# Fitting a minibinder to the acidic surface of an acetyltransferase

How do you grip a protein surface where carboxylates sit beside exposed backbone and small hydrophobic patches? Charged and polar groups are already well served by water, so a binder has to repay whatever hydration it takes away. That is the problem posed by our target, a probable acetyltransferase from Bacilli.

Here is the target: MKITKACQADFEQIINIENTCFPPNEAASPEAMRKRIEIISDTFLVAFDNGKVLGYIVGPVTNSRYIDDELFEKVIPNRTGLPTQTILSLAVAPKAQGKGVATALLNELAKVSRVQGREIISLTCLERLKPYYKAHGYVDEGIAESVHGGEVWYNMTFNLNN

And here is the starting binder, 91 residues long: QADLLAFARDYIAEHGGAASSSSSSGSVRRRGRSTPVQKRMIRQLKRFKELGLLTEREVAVLVRGFATISDANIEELMVELERVAAERRRQ

This is the structural model for those sequences.
């Protein structure tokens, strides 16, 4: 398994995984996903095995500690000097699940983020996923200011300097 | 008892809460963004949690319920919740 930056050749496999892993009200649009590949490829990481996409992790860098839900619909470029790496999507193809792919993607994003001088990784997740991220060293920072998709979201953060 | 959770849940039920949501599947509700009013309501509920008037679970229940009512009704409820909270804190 190798982890690389996403490119447009990966788009079809990526969007198929996104639509399989997330319901329609949570899945990113094809347009948003294409723009993320174009604009934030340095923080859009793809896990491969023999030309097959196993999973991916993506998010822009921002100035705010927490994700504004506008980020799910628009794409902003990664700028130097900003403190927060976000995760907007982390997905693993069903056939590749249970093989440590998500953990590898999380760890690789943390490495990229440290090289870029970021201070934290920030995501929002549903209540049922809090134990998963806690097991990866994320801290539950409470209910997010978001009702995206009609759901309650929780802010989870990972300190890159600890 | 004039507790914040009961008052807010009754208001949400009257104005379109989750219990009646079987009819709300008619179109994809706005994909993506929370409104400024919805964000202000979440901030208000989190302040009530900090003051000990609500638990985090109660905040979550109310946030989910507020996603089902209009911004105008949310604004009205925000005003009433402040009044009820002020009365409760004097007790």
């Amino acid at each position: 398994m190798k982890i690389t930056k996403a490119c447009q050749a990966d788009f079809e496999q990526i969007i198929n995984i996104e639509n399989t892993c997330f319901p329609p009200n949570e899945a990113a649009s094809p347009e948003a996903m294409r723009k993320r590949i174009e604009i934030i490829s340095d923080t859009f990481l793809v896990a491969f095995d023999n030309g097959k996409v196993l999973g991916y992790i993506v998010g822009p860098v921002t100035n705010s500690r927490y994700i504004d839900d506008e980020l799910f619909e628009k794409v902003i470029p990664n700028r130097t000097g900003l403190p927060t790496q976000t995760i907007l999507s982390l997905a693993v193809a069903p056939k590749a699940q249970g093989k440590g792919v998500a953990t590898a993607l999380l760890n690789e994003l943390a490495k990229v983020s440290r090289v870029q001088g970021r201070e934290i990784i920030s995501l929002t997740c549903l209540e049922r996923l809090k134990p998963y991220y806690k097991a990866h060293g994320y801290v539950d920072e409470g209910i997010a200011e978001s009702v995206h998709g009609g759901e309650v979201w929780y802010n989870m953060t990972f300190n890159l300097n600890n | 008892q004039a507790d914040l959770l009961a008052f807010a849940r009754d208001y949400i039920a009257e104005h379109g809460g989750a219990a009646s949501s079987s009819s709300s599947s008619g179109s994809v509700r706005r994909r993506g963004r929370s409104t400024p009013v919805q964000k202000r309501m979440i901030r208000q509920l989190k302040r009530f949690k900090e003051l000990g008037l609500l638990t985090e679970r109660e905040v979550a229940v109310l946030v989910r319920g507020f996603a089902t009512i209009s911004d105008a009704n949310i604004e009205e409820l925000m005003v009433e919740l402040e009044r009820v909270a002020a009365e409760r804190r004097r007790q």

Nothing here is measured: the structures are predicted, and each effect comes from a computed assessment of the interface. The binder meets the target with a loop and its second and third helices. Each mutant is made from the best design so far, and all swaps are in the binder.

## 1. Positions 33, 34 and 59

We begin with R to K at position 33, S to G at 34 and V to T at 59. The mutant is predicted to fall far short of the starting design.

In the loop, K33 loses arginine's salt bridge to target E70, and G34 loses serine's hydrogen bonds to target D69 and V147. T59 still rests on target I143, but the pose shifts and binder K39 parts from target D68. The loop may have lost its anchorage.

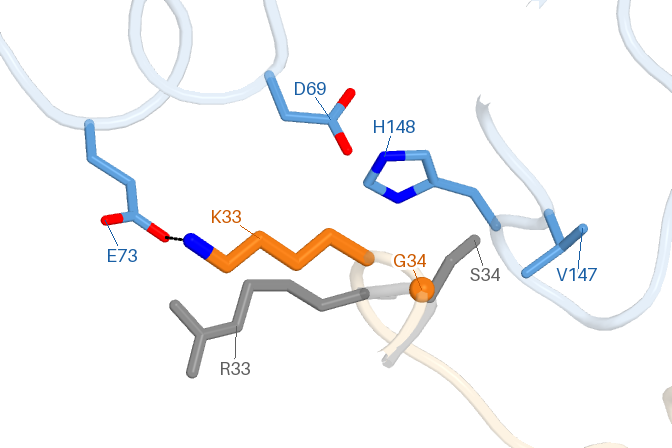
R to K at 33 and S to G at 34 near target D69, E73 and V147, with the old binder laid onto the new pose, old side chains gray, new ones orange and target residues blue. These views use one predicted model apiece and draw its polar contacts as dashes; the discussion ignores those that don't recur across predictions.

## 2. Positions 38, 56 and 67

Next come Q to N at position 38, E to R at 56 and A to E at 67. Predicted engagement drops sharply.

Binder E56 originally lies against target I143, near the like-charged D140, so arginine sounds sensible. But the mutant cannot be placed reliably, leaving no contacts to explain the result.

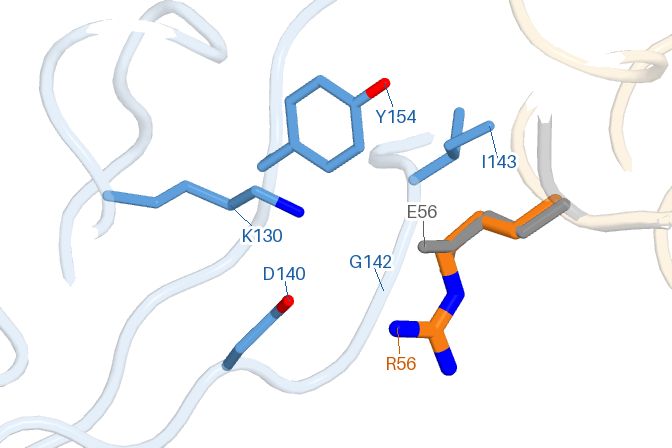
E to R at 56, laid onto the earlier design's pose, near target K130, D140 and I143.

## 3. Positions 31, 43 and 56

With R to K at position 31, R to K at 43 and E to Q at 56, computed binding compares unfavorably with the best design so far.

K31 reaches target N25, but K43, on helix 2, loses the salt bridge to target E145. Q56 removes a like charge yet only grazes target I143, and the pose moves. Keeping a positive charge does not necessarily keep a salt bridge.

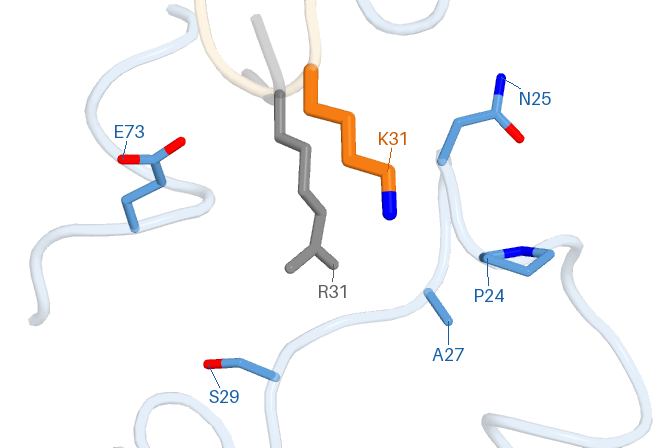
R to K at 31 beside target P24, N25 and A27.

## 4. Positions 10, 34 and 51

Now take D to E at position 10, S to T at 34 and L to E at 51. This mutant is predicted to outperform the best design so far, and all three swaps carry forward.

T34 keeps serine's hydrogen bonds and adds packing against target S146 and V147, as its extra methyl group allows. Positions 10 and 51 make no lasting target contact. Threonine is the visible explanation, although it is not tested alone.

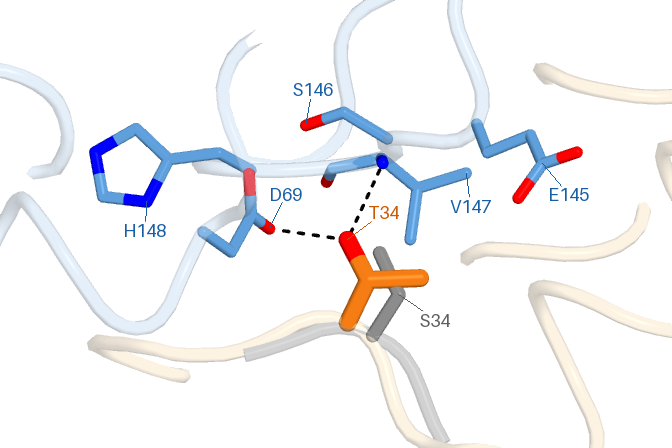
S to T at 34 among target D69, S146 and V147.

## 5. Positions 31, 38 and 56

We try R to V at position 31, Q to Y at 38 and E to V at 56. Modelled engagement falls steeply, and no trustworthy pose emerges.

In the best design so far, R31 hydrogen-bonds to the backbone of target A27, and Q38 lies against target V147. Valine's side chain cannot donate that bond, but the cause remains unresolved.

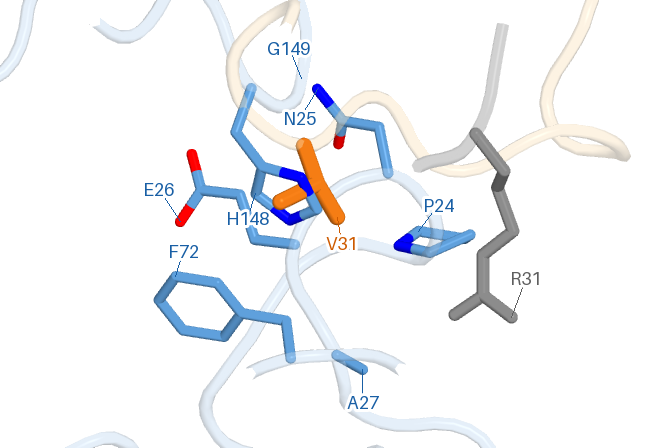
R to V at 31, laid onto the earlier design's pose, near target N25, E26 and A27.

## 6. Positions 32, 59 and 64

With G to K at position 32, V to A at 59 and R to E at 64, the computed comparison goes against the mutant.

The backbone hydrogen bond from position 32 to target H148 disappears. On helix 3, A59 scarcely reaches target I143, while E64 gives up arginine's salt bridge to target E151 and its packing on V152. That helix probably sits less snugly.

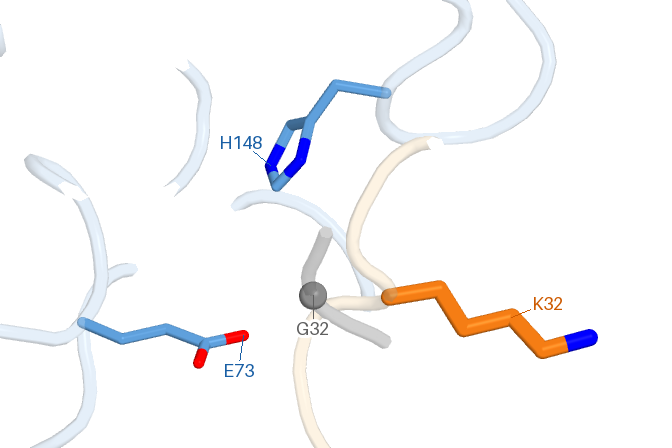
G to K at 32 beside target E73 and H148.

## 7. Positions 39, 56 and 60

Here we have K to I at position 39, E to R at 56 and A to E at 60. The mutant is predicted to trail the best design so far.

R56 does pair with target D140, but it also approaches the positive K130. E60 hydrogen-bonds to target Y154 while nearing the negative E127. I39 loses the salt bridge to target D68, and binder R64 loses target E151. The new attractions apparently fail to cover these costs.

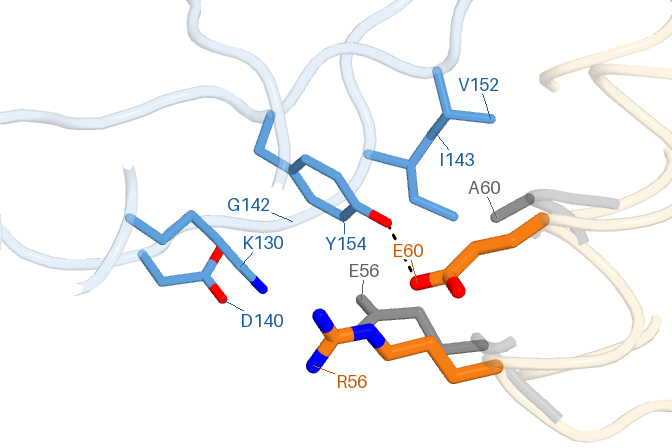
E to R at 56 and A to E at 60 near target K130, D140 and Y154.

## 8. Positions 34, 57 and 67

Consider T to S at position 34, R to V at 57 and A to I at 67. Predicted engagement is essentially unchanged, so we keep the best design so far.

S34 retains the hydrogen bonds but sheds threonine's packing. I67 rests on target V147 and adds G150, possibly compensating, while position 57 stays clear of the target. Binder R64 loses its bridge to target E151, which suggests that pairing is dispensable.

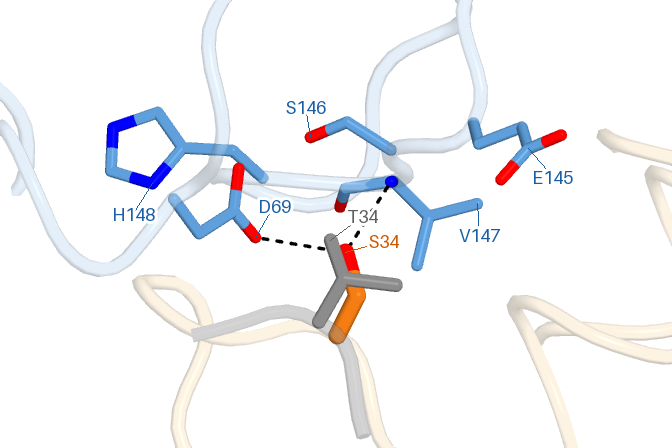
T to S at 34 among target D69, S146 and V147.

## 9. Positions 29, 31 and 43

With R to H at position 29, R to M at 31 and R to N at 43, computed binding is weaker.

Position 29 has little contact to lose. M31, however, drops the hydrogen bond to target A27, and N43 replaces the salt bridge to target E145 with a neutral hydrogen bond. Arginine's reach and hydrogen-bond donors may matter at both places.

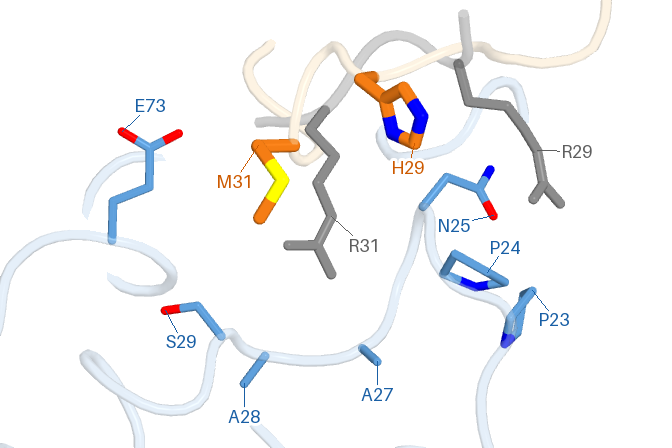
R to M at 31 and R to H at 29 near target P24, N25 and A27.

## 10. Positions 56, 60 and 64

Next are E to M at position 56, A to W at 60 and R to L at 64. The prediction puts this mutant far behind the best design so far.

M56 lies on target I143, W60 on V152 and Y154, and L64 on V152, without the bridge to E151. Hydrophobic side chains meet hydrophobic partners, so the contacts hardly explain so large a drop.

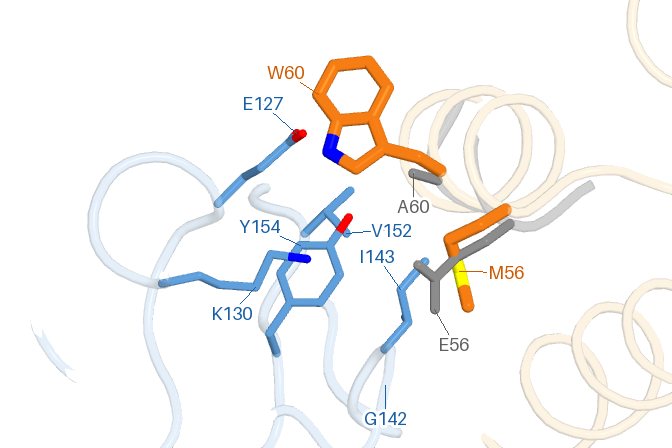
A to W at 60 and E to M at 56 near target I143, V152 and Y154.

## 11. Positions 60, 64 and 67

We try A to D at position 60, R to L at 64 and A to S at 67. Modelled engagement weakens greatly.

D60 trades target V152 for a hydrogen bond to Y154, bringing its charge near E127. L64 cannot pair with target E151, S67 leaves V147, and binder E56 comes off I143. Helix 3 seems to have exchanged close packing for a poorly placed carboxylate.

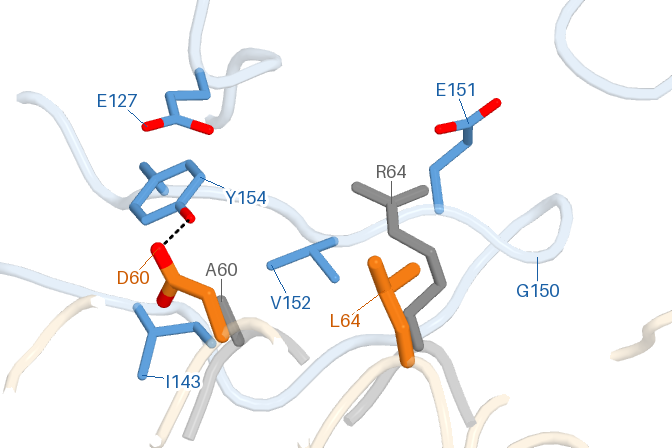
A to D at 60 and R to L at 64 near target E127, E151, V152 and Y154.

## 12. Positions 31, 32 and 63

With R to K at position 31, G to E at 32 and V to S at 63, computed binding is poorer than in the best design so far.

K31 and E32 preserve the hydrogen bonds to target A27 and H148. The clearest loss is on helix 3, where the small, polar S63 only brushes target V152. Adding an acid to a loop facing an acidic surface might also hurt.

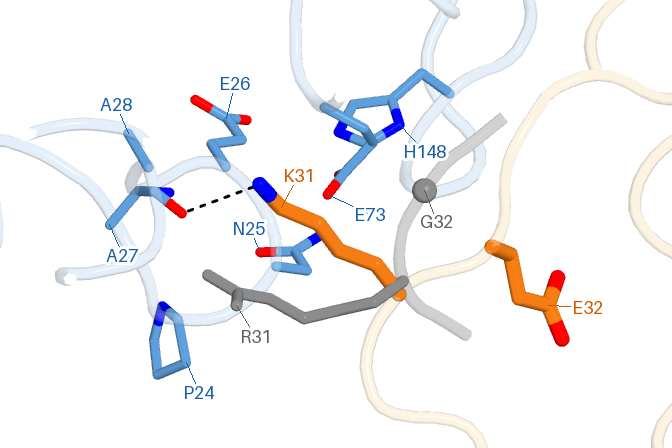
R to K at 31 and G to E at 32 near target N25, A27 and H148.

## 13. Positions 14, 32 and 66

Now come E to R at position 14, G to K at 32 and F to Q at 66. The mutant is predicted to beat the best design so far, and all three swaps carry forward.

K32 keeps the backbone hydrogen bond to target H148, R14 stays off the interface and Q66 just grazes target V147. These contacts do not explain the gain, though added positive charge could suit this surface. Mutant 6 also carries K32, so its loss may owe more to its other swaps.

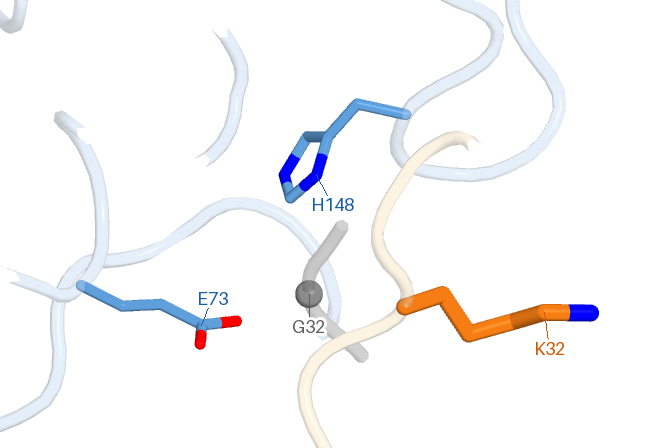
G to K at 32 beside target E73 and H148.

## 14. Positions 32, 33 and 39

Take K to R at position 32, R to M at 33 and K to Q at 39. Predicted engagement holds level, and the best design so far stays.

R32 hydrogen-bonds through its backbone to target G149 instead of H148. M33 gives up salt bridges to target E70 and E73 but lies against them and D69, while Q39 loses D68. Binder V63 also gains contact with target V147. Packing can apparently stand in for charge pairing here.

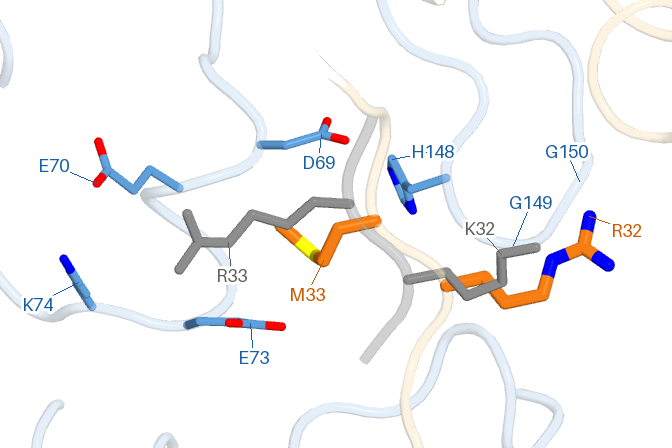
R to M at 33 and K to R at 32 near target D69, E70, E73 and G149.

## 15. Positions 39, 42 and 46

With K to Y at position 39, I to M at 42 and K to M at 46, computed binding declines.

All three new side chains on helix 2 lie against target E145. Gone are K39's salt bridge to target D68, I42's contact with S146 and K46's hydrogen bond to the I143 backbone. Despite new hydrogen bonds elsewhere, covering a carboxylate with uncharged bulk may be costly.

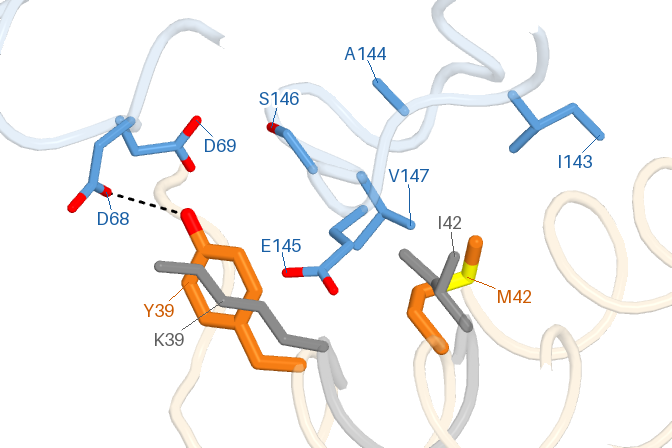
I to M at 42 and K to Y at 39 near target D68, E145, S146 and V147.

## 16. Positions 12, 33 and 34

We try I to F at position 12, R to K at 33 and T to S at 34. The mutant is predicted to do far worse than the best design so far.

F12 is away from the interface. K33 loses target E70 and E73, S34 loses D69, and the pose shifts. Serine is tolerated in mutant 8, whereas lysine at 33 also accompanies a shift in mutant 1, so suspicion falls on lysine.

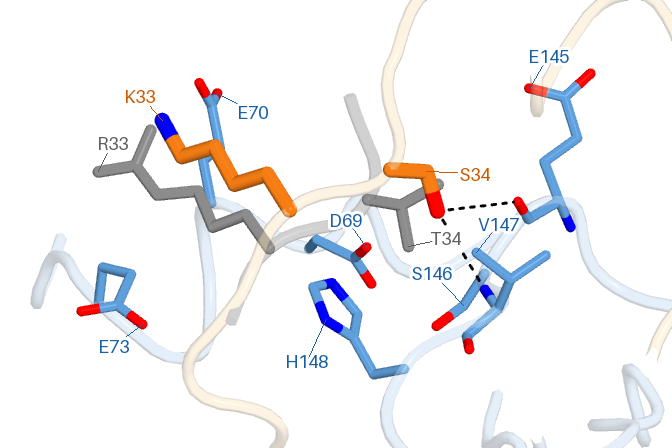
T to S at 34 and R to K at 33 near target D69, E70, E73 and V147.

## 17. Positions 43, 56 and 64

With R to G at position 43, E to R at 56 and R to Y at 64, predicted engagement collapses.

The swaps remove the arginines that pair with target E145 and E151, and glycine can destabilize a helix. With no dependable pose, we cannot apportion the blame.

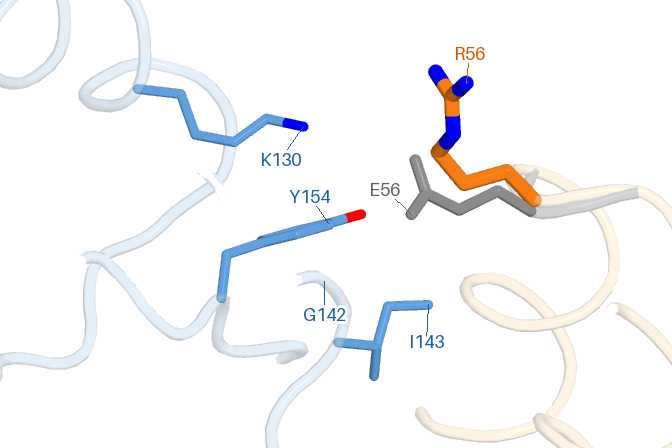
E to R at 56, laid onto the earlier design's pose, near target K130, I143 and Y154.

## What this target asks of a binder

The best design overall is mutant 13, which includes the swaps of mutant 4. It is predicted to bind better than the start, with a confidently modelled interface.

Its sequence is: QADLLAFAREYIARHGGAASSSSSSGSVRRRKRTTPVQKRMIRQLKRFKEEGLLTEREVAVLVRGQATISDANIEELMVELERVAAERRRQ

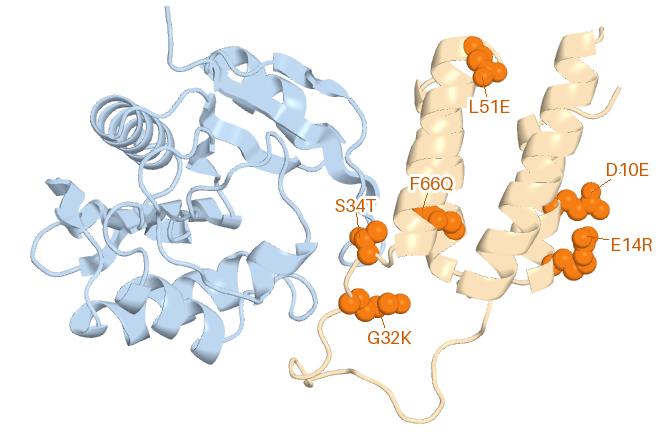
The whole final complex, with the target pale blue, the binder pale orange and side chains that differ from the start shown as orange spheres.

Because the swaps travel in groups, preferences at single positions are inferences. In the binder's loop, the predictions favor arginine at 31, bonding to the backbone of target N25 through A27, and a small hydroxyl side chain at 34, probably best threonine, linking target D69 and V147. Position 32 contributes through its backbone. Position 33 takes arginine, or apparently methionine, against target E70 and E73, while lysine fares badly.

On helix 2, they favor I42 against target E145 and S146, R43 paired with E145, and K46 reaching the I143 backbone. K39 pairs with target D68, but appears replaceable by glutamine.

On helix 3, they favor compact nonpolar side chains at 59, 60, 63 and 67, over target I143, V152 and V147. Arginine is the best-supported choice at 64, even though its salt bridge can lapse. Every mutant replacing E56 does worse, despite the nearby target D140.

What the predictions discourage is acid or great bulk at 60, smaller or polar replacements for the valines, and uncharged bulk along helix 2. Above all, read a charge's whole neighborhood before changing it: on this target, D140 has K130 close by.